The starting design is a nanobody that sits side-on against Doc, the bacterial Death on curing toxin, meeting it with framework residues as well as the CDR2 and CDR3 loops. No experiment stands behind what follows: the structures and binding outcomes are all predictions.

The target sequence: MKVVWFAYVMLDLKLVKDCIAQDNSKAVQQMVESIKKSVFLLSQQPSSGRLGRVPNTRELIAHKTPFILPYRVRDNQIEILRVLHTSRQRPKDIL

The starting nanobody: QVQLVETGGGLVQAGGSLRLSCAASGNISSIGGMGWFRQAPGKQRELVAAIFSADLTFYADSVKGRFTISRDNTKGSVYLQMNSLKPEDTAVYYCAALDRRSSSEDVDYWGRGTQVTVSS

A model of the two together, with the target as the first chain:
């Protein structure tokens, strides 16, 4: 199933960079690739994420990372809405 | 205080290549990250590629290995080299930028977009 990344994800990725490793870009890039691997596996089983806080959304727990990705399946596509660190308060509105 | 202008769009046959350019003007020293989005008619605007530093890039899986994002920090420009183009790549492509100091919950700057059309 095709994966689409929402505009907000660009902002979330900048925050990942700023939080994890200002001087360790290799570690940040490896973290981003781990997130993308989890999303690829999700694309093979789109209903595998847990139910999200927002109706009609699910959450992917990115394996071996501190990140959770709210997503939804719409128009035969997986829409990745956010990339959120588990230590942060989750927003009420992700749409 | 940053304006983004995209160029390099057009019509190309499947398998062909295009290079998109995005020129930034204004307070370009404030730009922390840049990227490319695309939107096909009736579809959501989607992230294609982003660059935060020379060593930190992101690509959507649908374009990885075919598209390359690069940045000229001295000119405040970002580029998207698009190879092995497919009809599915047909969209308006938008340049986007994040202000380094902004705490905004959205992309800080958008360009007006450039049409890319890939014929089969």

Numbering runs sequentially along each chain, with no antibody scheme. The nanobody's Phe37, Phe52, Leu98 and Trp110 lie along a target helix bearing Ala7, Met10, Leu11, Leu13 and Lys14. Its Leu47 forms a backbone hydrogen bond with the target's strand at Trp5, while its Glu46 and Asp61 make salt bridges to the target's Lys2 and Lys36. Each mutant is built on the best design so far, called the baseline, and compared with it.

First comes G35W, predicted to bind far more loosely than the baseline. The nanobody's Gly35, in CDR1, only grazes the target's Met10. With tryptophan there, the complex has no reliable modelled arrangement, which suggests that this spot cannot hold such a large side chain.

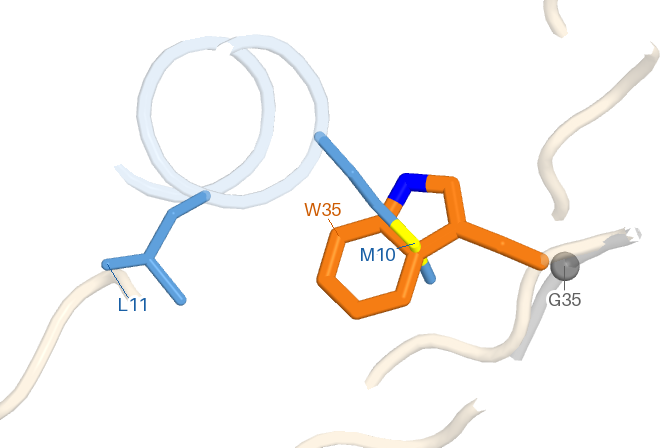
G35W near the target's Met10 and Leu11, laid onto the baseline pose, with the old residue in gray, the new one in orange and target residues in blue. In every panel, a dashed line is a polar contact in that particular model; the discussion ignores those that don't recur across predictions.

E105W makes predicted binding much weaker. Glu105, in CDR3, rests against the target's Tyr8 and hydrogen-bonds to it through both backbone and side chain. Tryptophan might seem a natural partner for tyrosine, but no convincing complex emerges, perhaps because the loop cannot accommodate the rings.

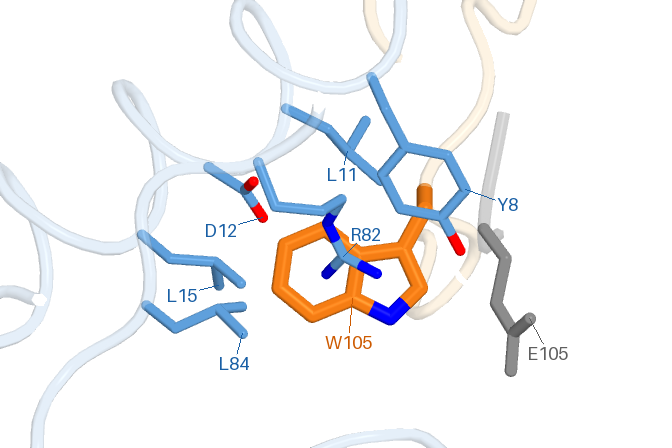
E105W laid onto the baseline pose, near the target's Tyr8, Leu11, Asp12 and Leu15.

Against the target, the L98A mutant performs far worse than the baseline in the prediction. The CDR3 residue Leu98 nestles among the target's Met10, Leu11 and Lys14. Alanine is nonpolar too, but probably too short to cover that patch, and the nanobody's placement becomes uncertain.

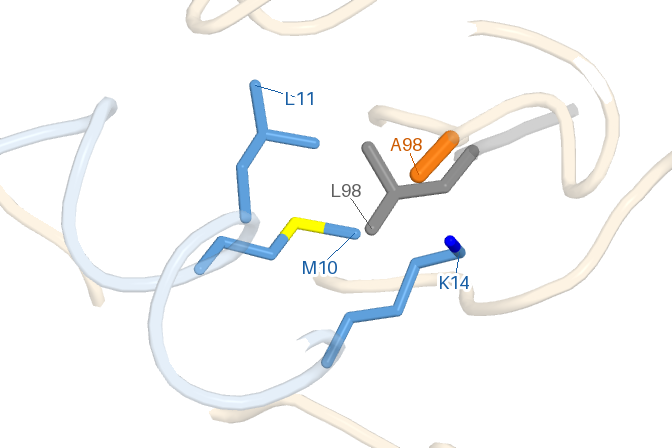
L98A with the target's Met10, Leu11 and Lys14.

L98Y is probably looser than the baseline, as modelled. Tyrosine keeps the contacts with Met10 and Leu11 but gives up Lys14. Elsewhere, the nanobody's Asp106 settles against the target's Tyr8, while Glu105 loses its hydrogen bonds to Tyr8 and Phe52 loses its packing on the target's Lys17. The ring seems to cover the patch at the cost of disturbing other contacts.

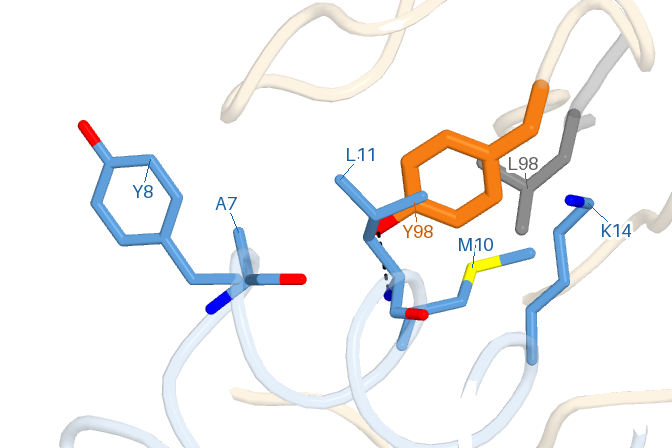
L98Y with the target's Ala7, Tyr8, Met10, Leu11 and Lys14.

L98N weakens computed binding sharply and leaves no dependable pose. Asparagine is close to leucine in size and shape, but presents a polar amide to the target's oily Met10 and Leu11. Shape alone is apparently not enough.

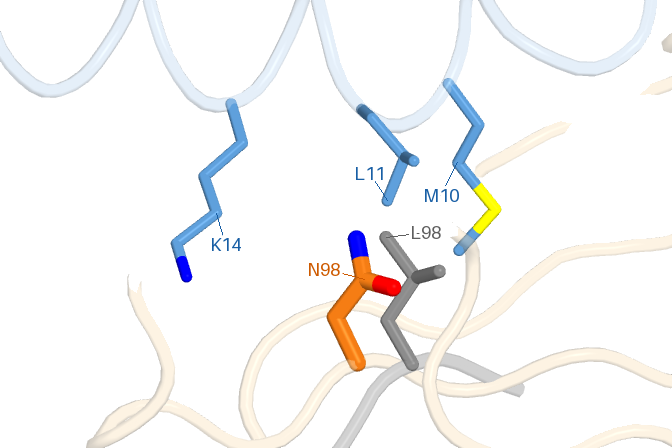
L98N beside the target's Met10, Leu11 and Lys14.

The L98S mutant is expected to fare far worse than the baseline, with no settled position on the target. Serine is both small and polar, so it likely replaces little of leucine's packing.

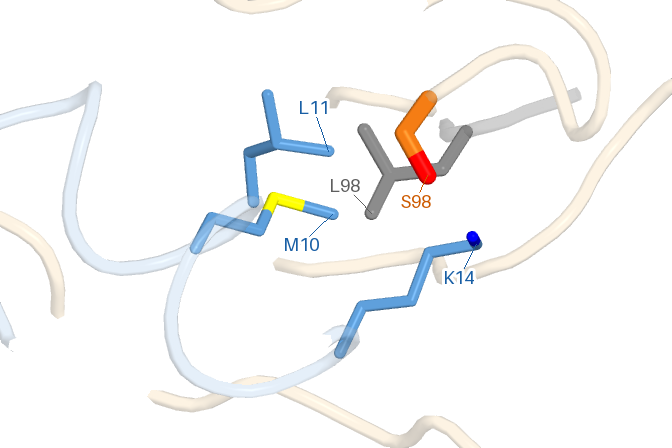
L98S facing the target's Met10, Leu11 and Lys14.

For L98Q, the prediction is a far looser hold than the baseline's, again without a trustworthy complex. Glutamine has more reach than asparagine but the same polar tip. Together, the mutants at this position suggest a need for nonpolar bulk, with leucine fitting better than a ring. Leu98 stays.

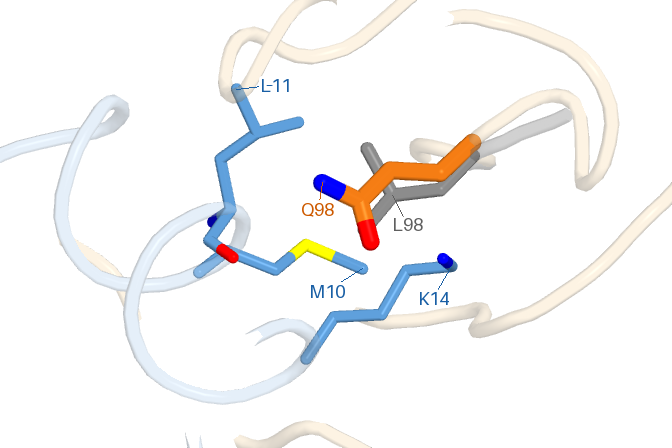
L98Q laid onto the baseline pose, with the target's Met10, Leu11 and Lys14.

F58I makes modelled binding much weaker. Phe58, in CDR2, touches the target's Trp5, Leu13 and Lys36, bridging a strand and helical surfaces. Isoleucine remains hydrophobic, yet the docking becomes unreliable. A shorter, branched side chain probably cannot span what the flat ring does.

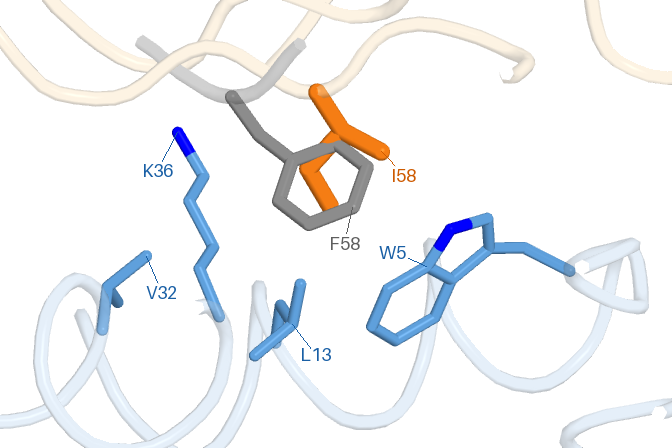
F58I among the target's Trp5, Leu13, Val32 and Lys36.

Against the target, E105F is predicted to do far worse than the baseline. Like tryptophan, phenylalanine yields no clear pose in place of the glutamate's contacts with Tyr8. Both mutations add aromatic bulk and remove a charge, so they cannot tell us which change matters more.

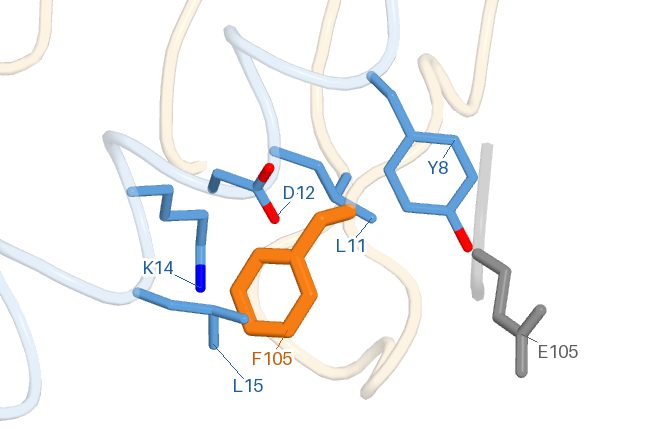
E105F laid onto the baseline pose, near the target's Tyr8, Leu11, Asp12, Lys14 and Leu15.

F52D comes out far looser than the baseline in the calculation. Phe52, in CDR2, lies across the target's Met10, Leu13, Lys14 and Lys17. Those lysines might look inviting for an aspartate, but no credible complex forms. A lysine has a long hydrocarbon stem, and this site probably rewards covering those stems and their oily neighbours more than pairing charges.

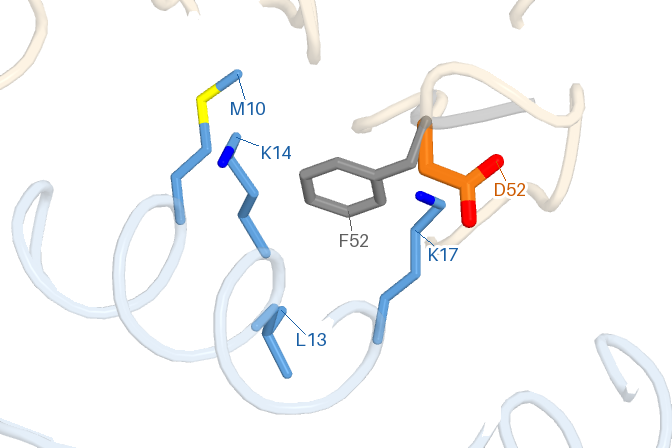
F52D laid onto the baseline pose, with the target's Met10, Leu13, Lys14 and Lys17.

A54G makes predicted binding stronger and becomes the baseline. Ala54, in CDR2, has no lasting contact with the target, and glycine merely brushes its Ser25. Next door, however, the nanobody's Ser53 gains a hydrogen bond to the target's Lys17, while Glu105 loses its side-chain hydrogen bond to Tyr8. Glycine's backbone freedom may let CDR2 settle into a better shape.

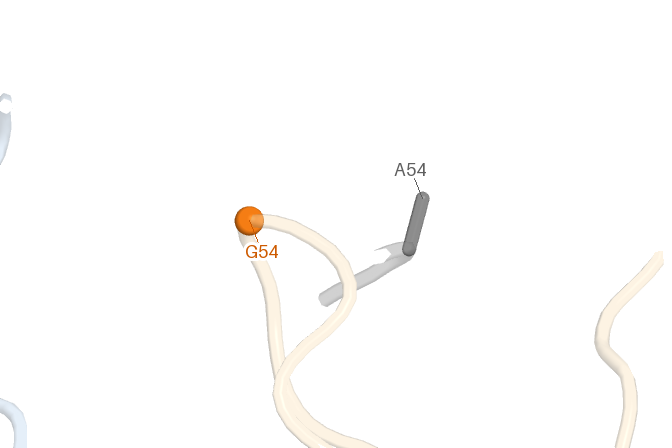
A54G, with the previous nanobody laid onto the new pose and no target residue near enough to draw.

The D99E mutant performs on par with the baseline in the prediction, so it is not kept. Asp99, in CDR3, only skims the target's Lys14, and glutamate does the same. The extra length brings no salt bridge.

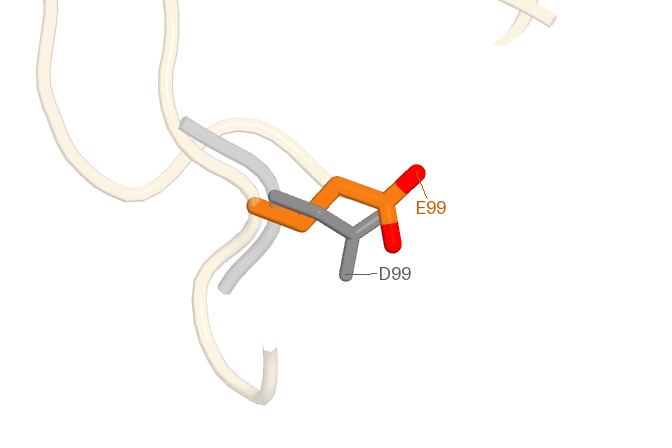
D99E, with no target residue close enough to show.

D99Y is computed to be tighter than the baseline and is carried forward alongside A54G. Tyrosine makes the same glancing contact with Lys14, and the nanobody's Ala50 loses its packing on the target's Met10. These contacts do not explain the gain.

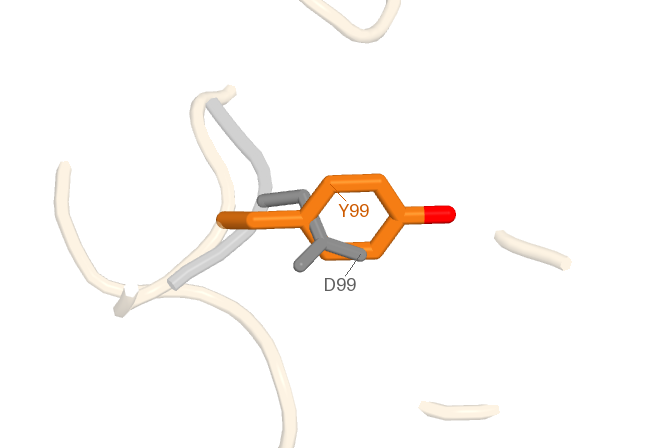
D99Y, with no target residue within drawing range.

L56S makes expected binding far weaker. Leu56, in CDR2, fits against the target's Lys17, Val28 and Gln29, whereas serine keeps only Val28. The nanobody's Phe52 also loses its contact with Lys17. Leucine seems to tie two helical stretches of the target to this loop, a reach that a small polar residue lacks.

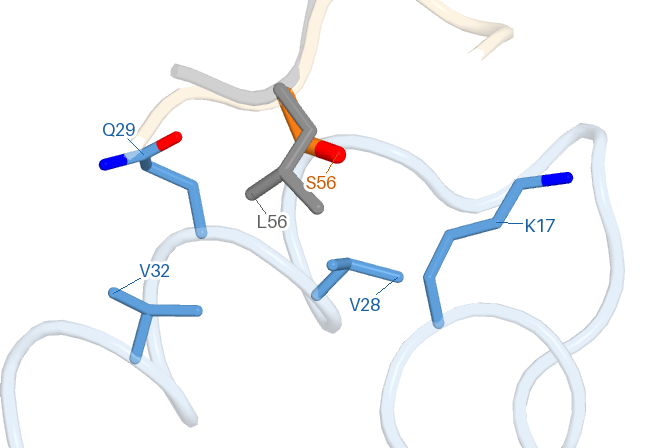
L56S with the target's Lys17, Val28, Gln29 and Val32.

F58I, now on the A54G/D99Y background, performs far worse than the baseline as modelled. The pose is again uncertain once the ring between Trp5, Leu13 and Lys36 is gone. The gains elsewhere do not appear to make up for it.

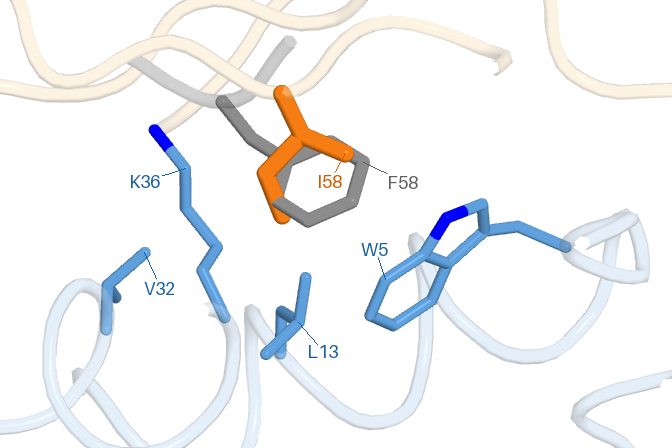
F58I on the A54G/D99Y background, with the target's Trp5, Leu13, Val32 and Lys36.

D106G is predicted to hold more tightly than the baseline and joins the retained mutations. Asp106, in CDR3, leans on the target's Tyr8, while glycine only lightly touches Tyr8 and Leu11. In exchange, the nanobody's Ser104 gains a backbone hydrogen bond to Tyr8, and Ala50 regains Met10. Removing a charged side chain and freeing the backbone may help the loop sit against the helix.

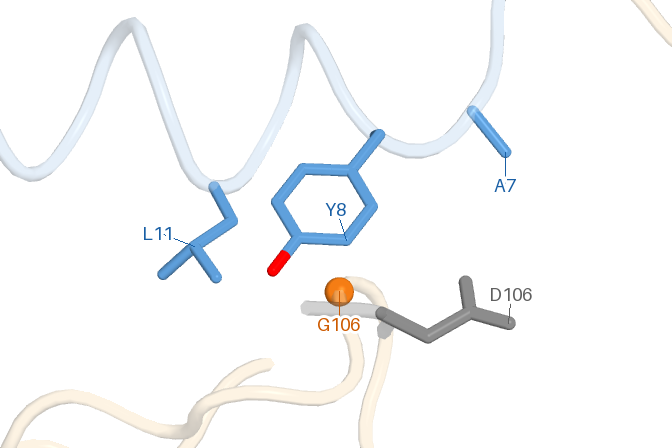
D106G with the target's Ala7, Tyr8 and Leu11.

A50L makes computed binding much weaker. Leucine at this CDR2 position contacts the target's Met10 just as alanine does. The nanobody's Phe58 picks up the target's Val32, but Glu46 loses its packing on the target's Val4. The added bulk may shift an already snug interface, though the contacts alone say little about why the drop is so large.

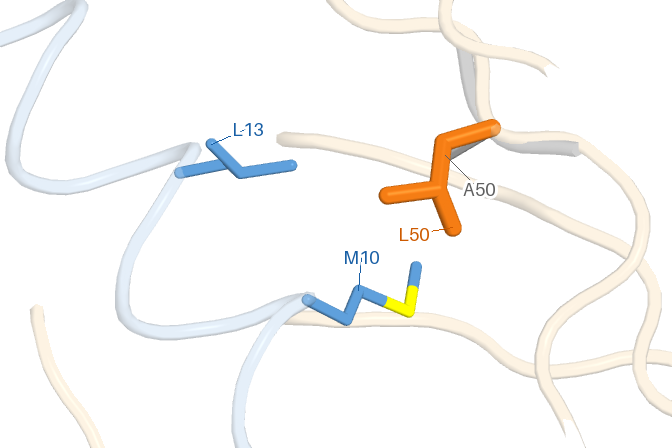
A50L beside the target's Met10 and Leu13.

Against the target, the F58R mutant is expected to do far worse than the baseline, and it has no well-defined pose. Arginine has length, but it would bring a positive charge next to Lys36 and a polar group toward Trp5 and Leu13. Taken with isoleucine, this suggests that the site prefers a broad, uncharged ring.

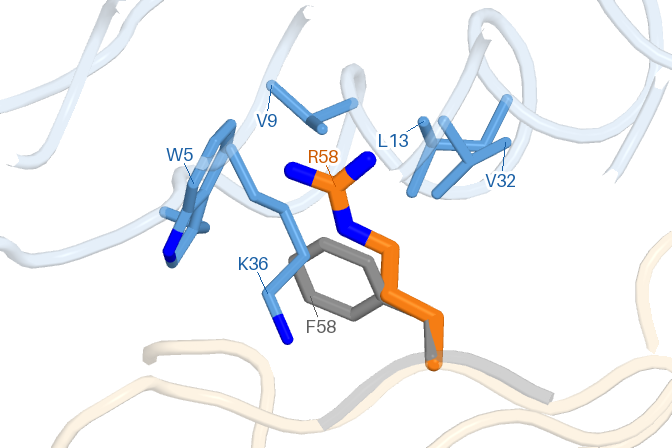
F58R laid onto the baseline pose, with the target's Trp5, Val9, Leu13, Val32 and Lys36.

R101E is probably indistinguishable from the baseline in predicted binding and is left behind. Arg101, in CDR3, makes only marginal contact with the target's Lys14, and glutamate makes no steady contact at all. Reversing the charge seems to matter little at the edge of the interface.

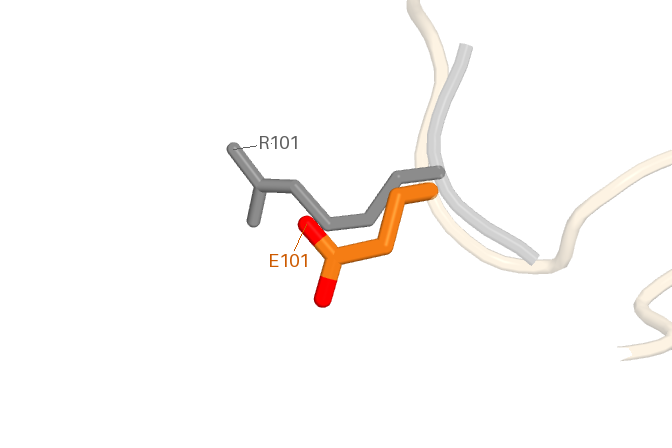
R101E, with no target residue near enough to appear.

The best design overall is A54G/D99Y/D106G. It is predicted to bind far better than the starting nanobody, with a confidently modelled interface.

Its sequence: QVQLVETGGGLVQAGGSLRLSCAASGNISSIGGMGWFRQAPGKQRELVAAIFSGDLTFYADSVKGRFTISRDNTKGSVYLQMNSLKPEDTAVYYCAALYRRSSSEGVDYWGRGTQVTVSS

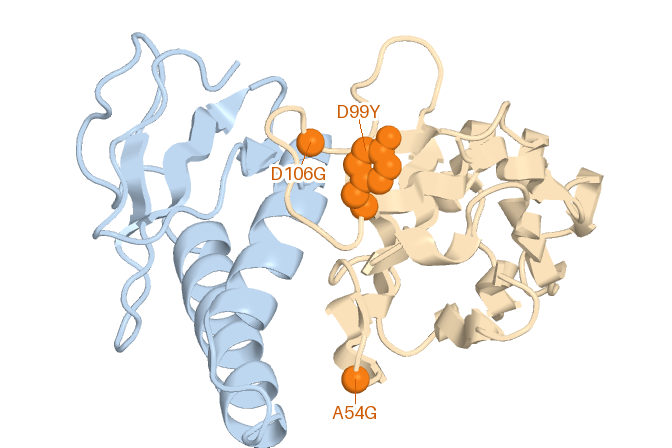
The whole final complex, with the target in pale blue, the nanobody in pale orange and the side chains that differ from the start as orange spheres.

For this target, the predictions favor well-fitted nonpolar cover over its helical face. On the nanobody, that means leucine at 98 for the target's Met10, Leu11 and Lys14, phenylalanine at 52 for the stretch from Met10 to Lys17, and leucine at 56 for Lys17, Val28 and Gln29. Phenylalanine at 58 links the target's Trp5, Leu13 and Lys36. The framework's Phe37 and Trp110 packing, Leu47 backbone bond, and Glu46 and Asp61 salt bridges persist in the final model, though no mutant tests them.

Around that core, the predictions favor keeping positions 35 and 50 small and placing glycine at 54 and 106, where it accompanies new hydrogen bonds from nearby serines to the target's Lys17 and Tyr8. They also favor tyrosine at 99, for reasons the contacts leave unclear. They weigh against aromatic rings at 105, against shrinking the core side chains or making them polar, and against giving up a well-packed ring to chase a lysine's charge.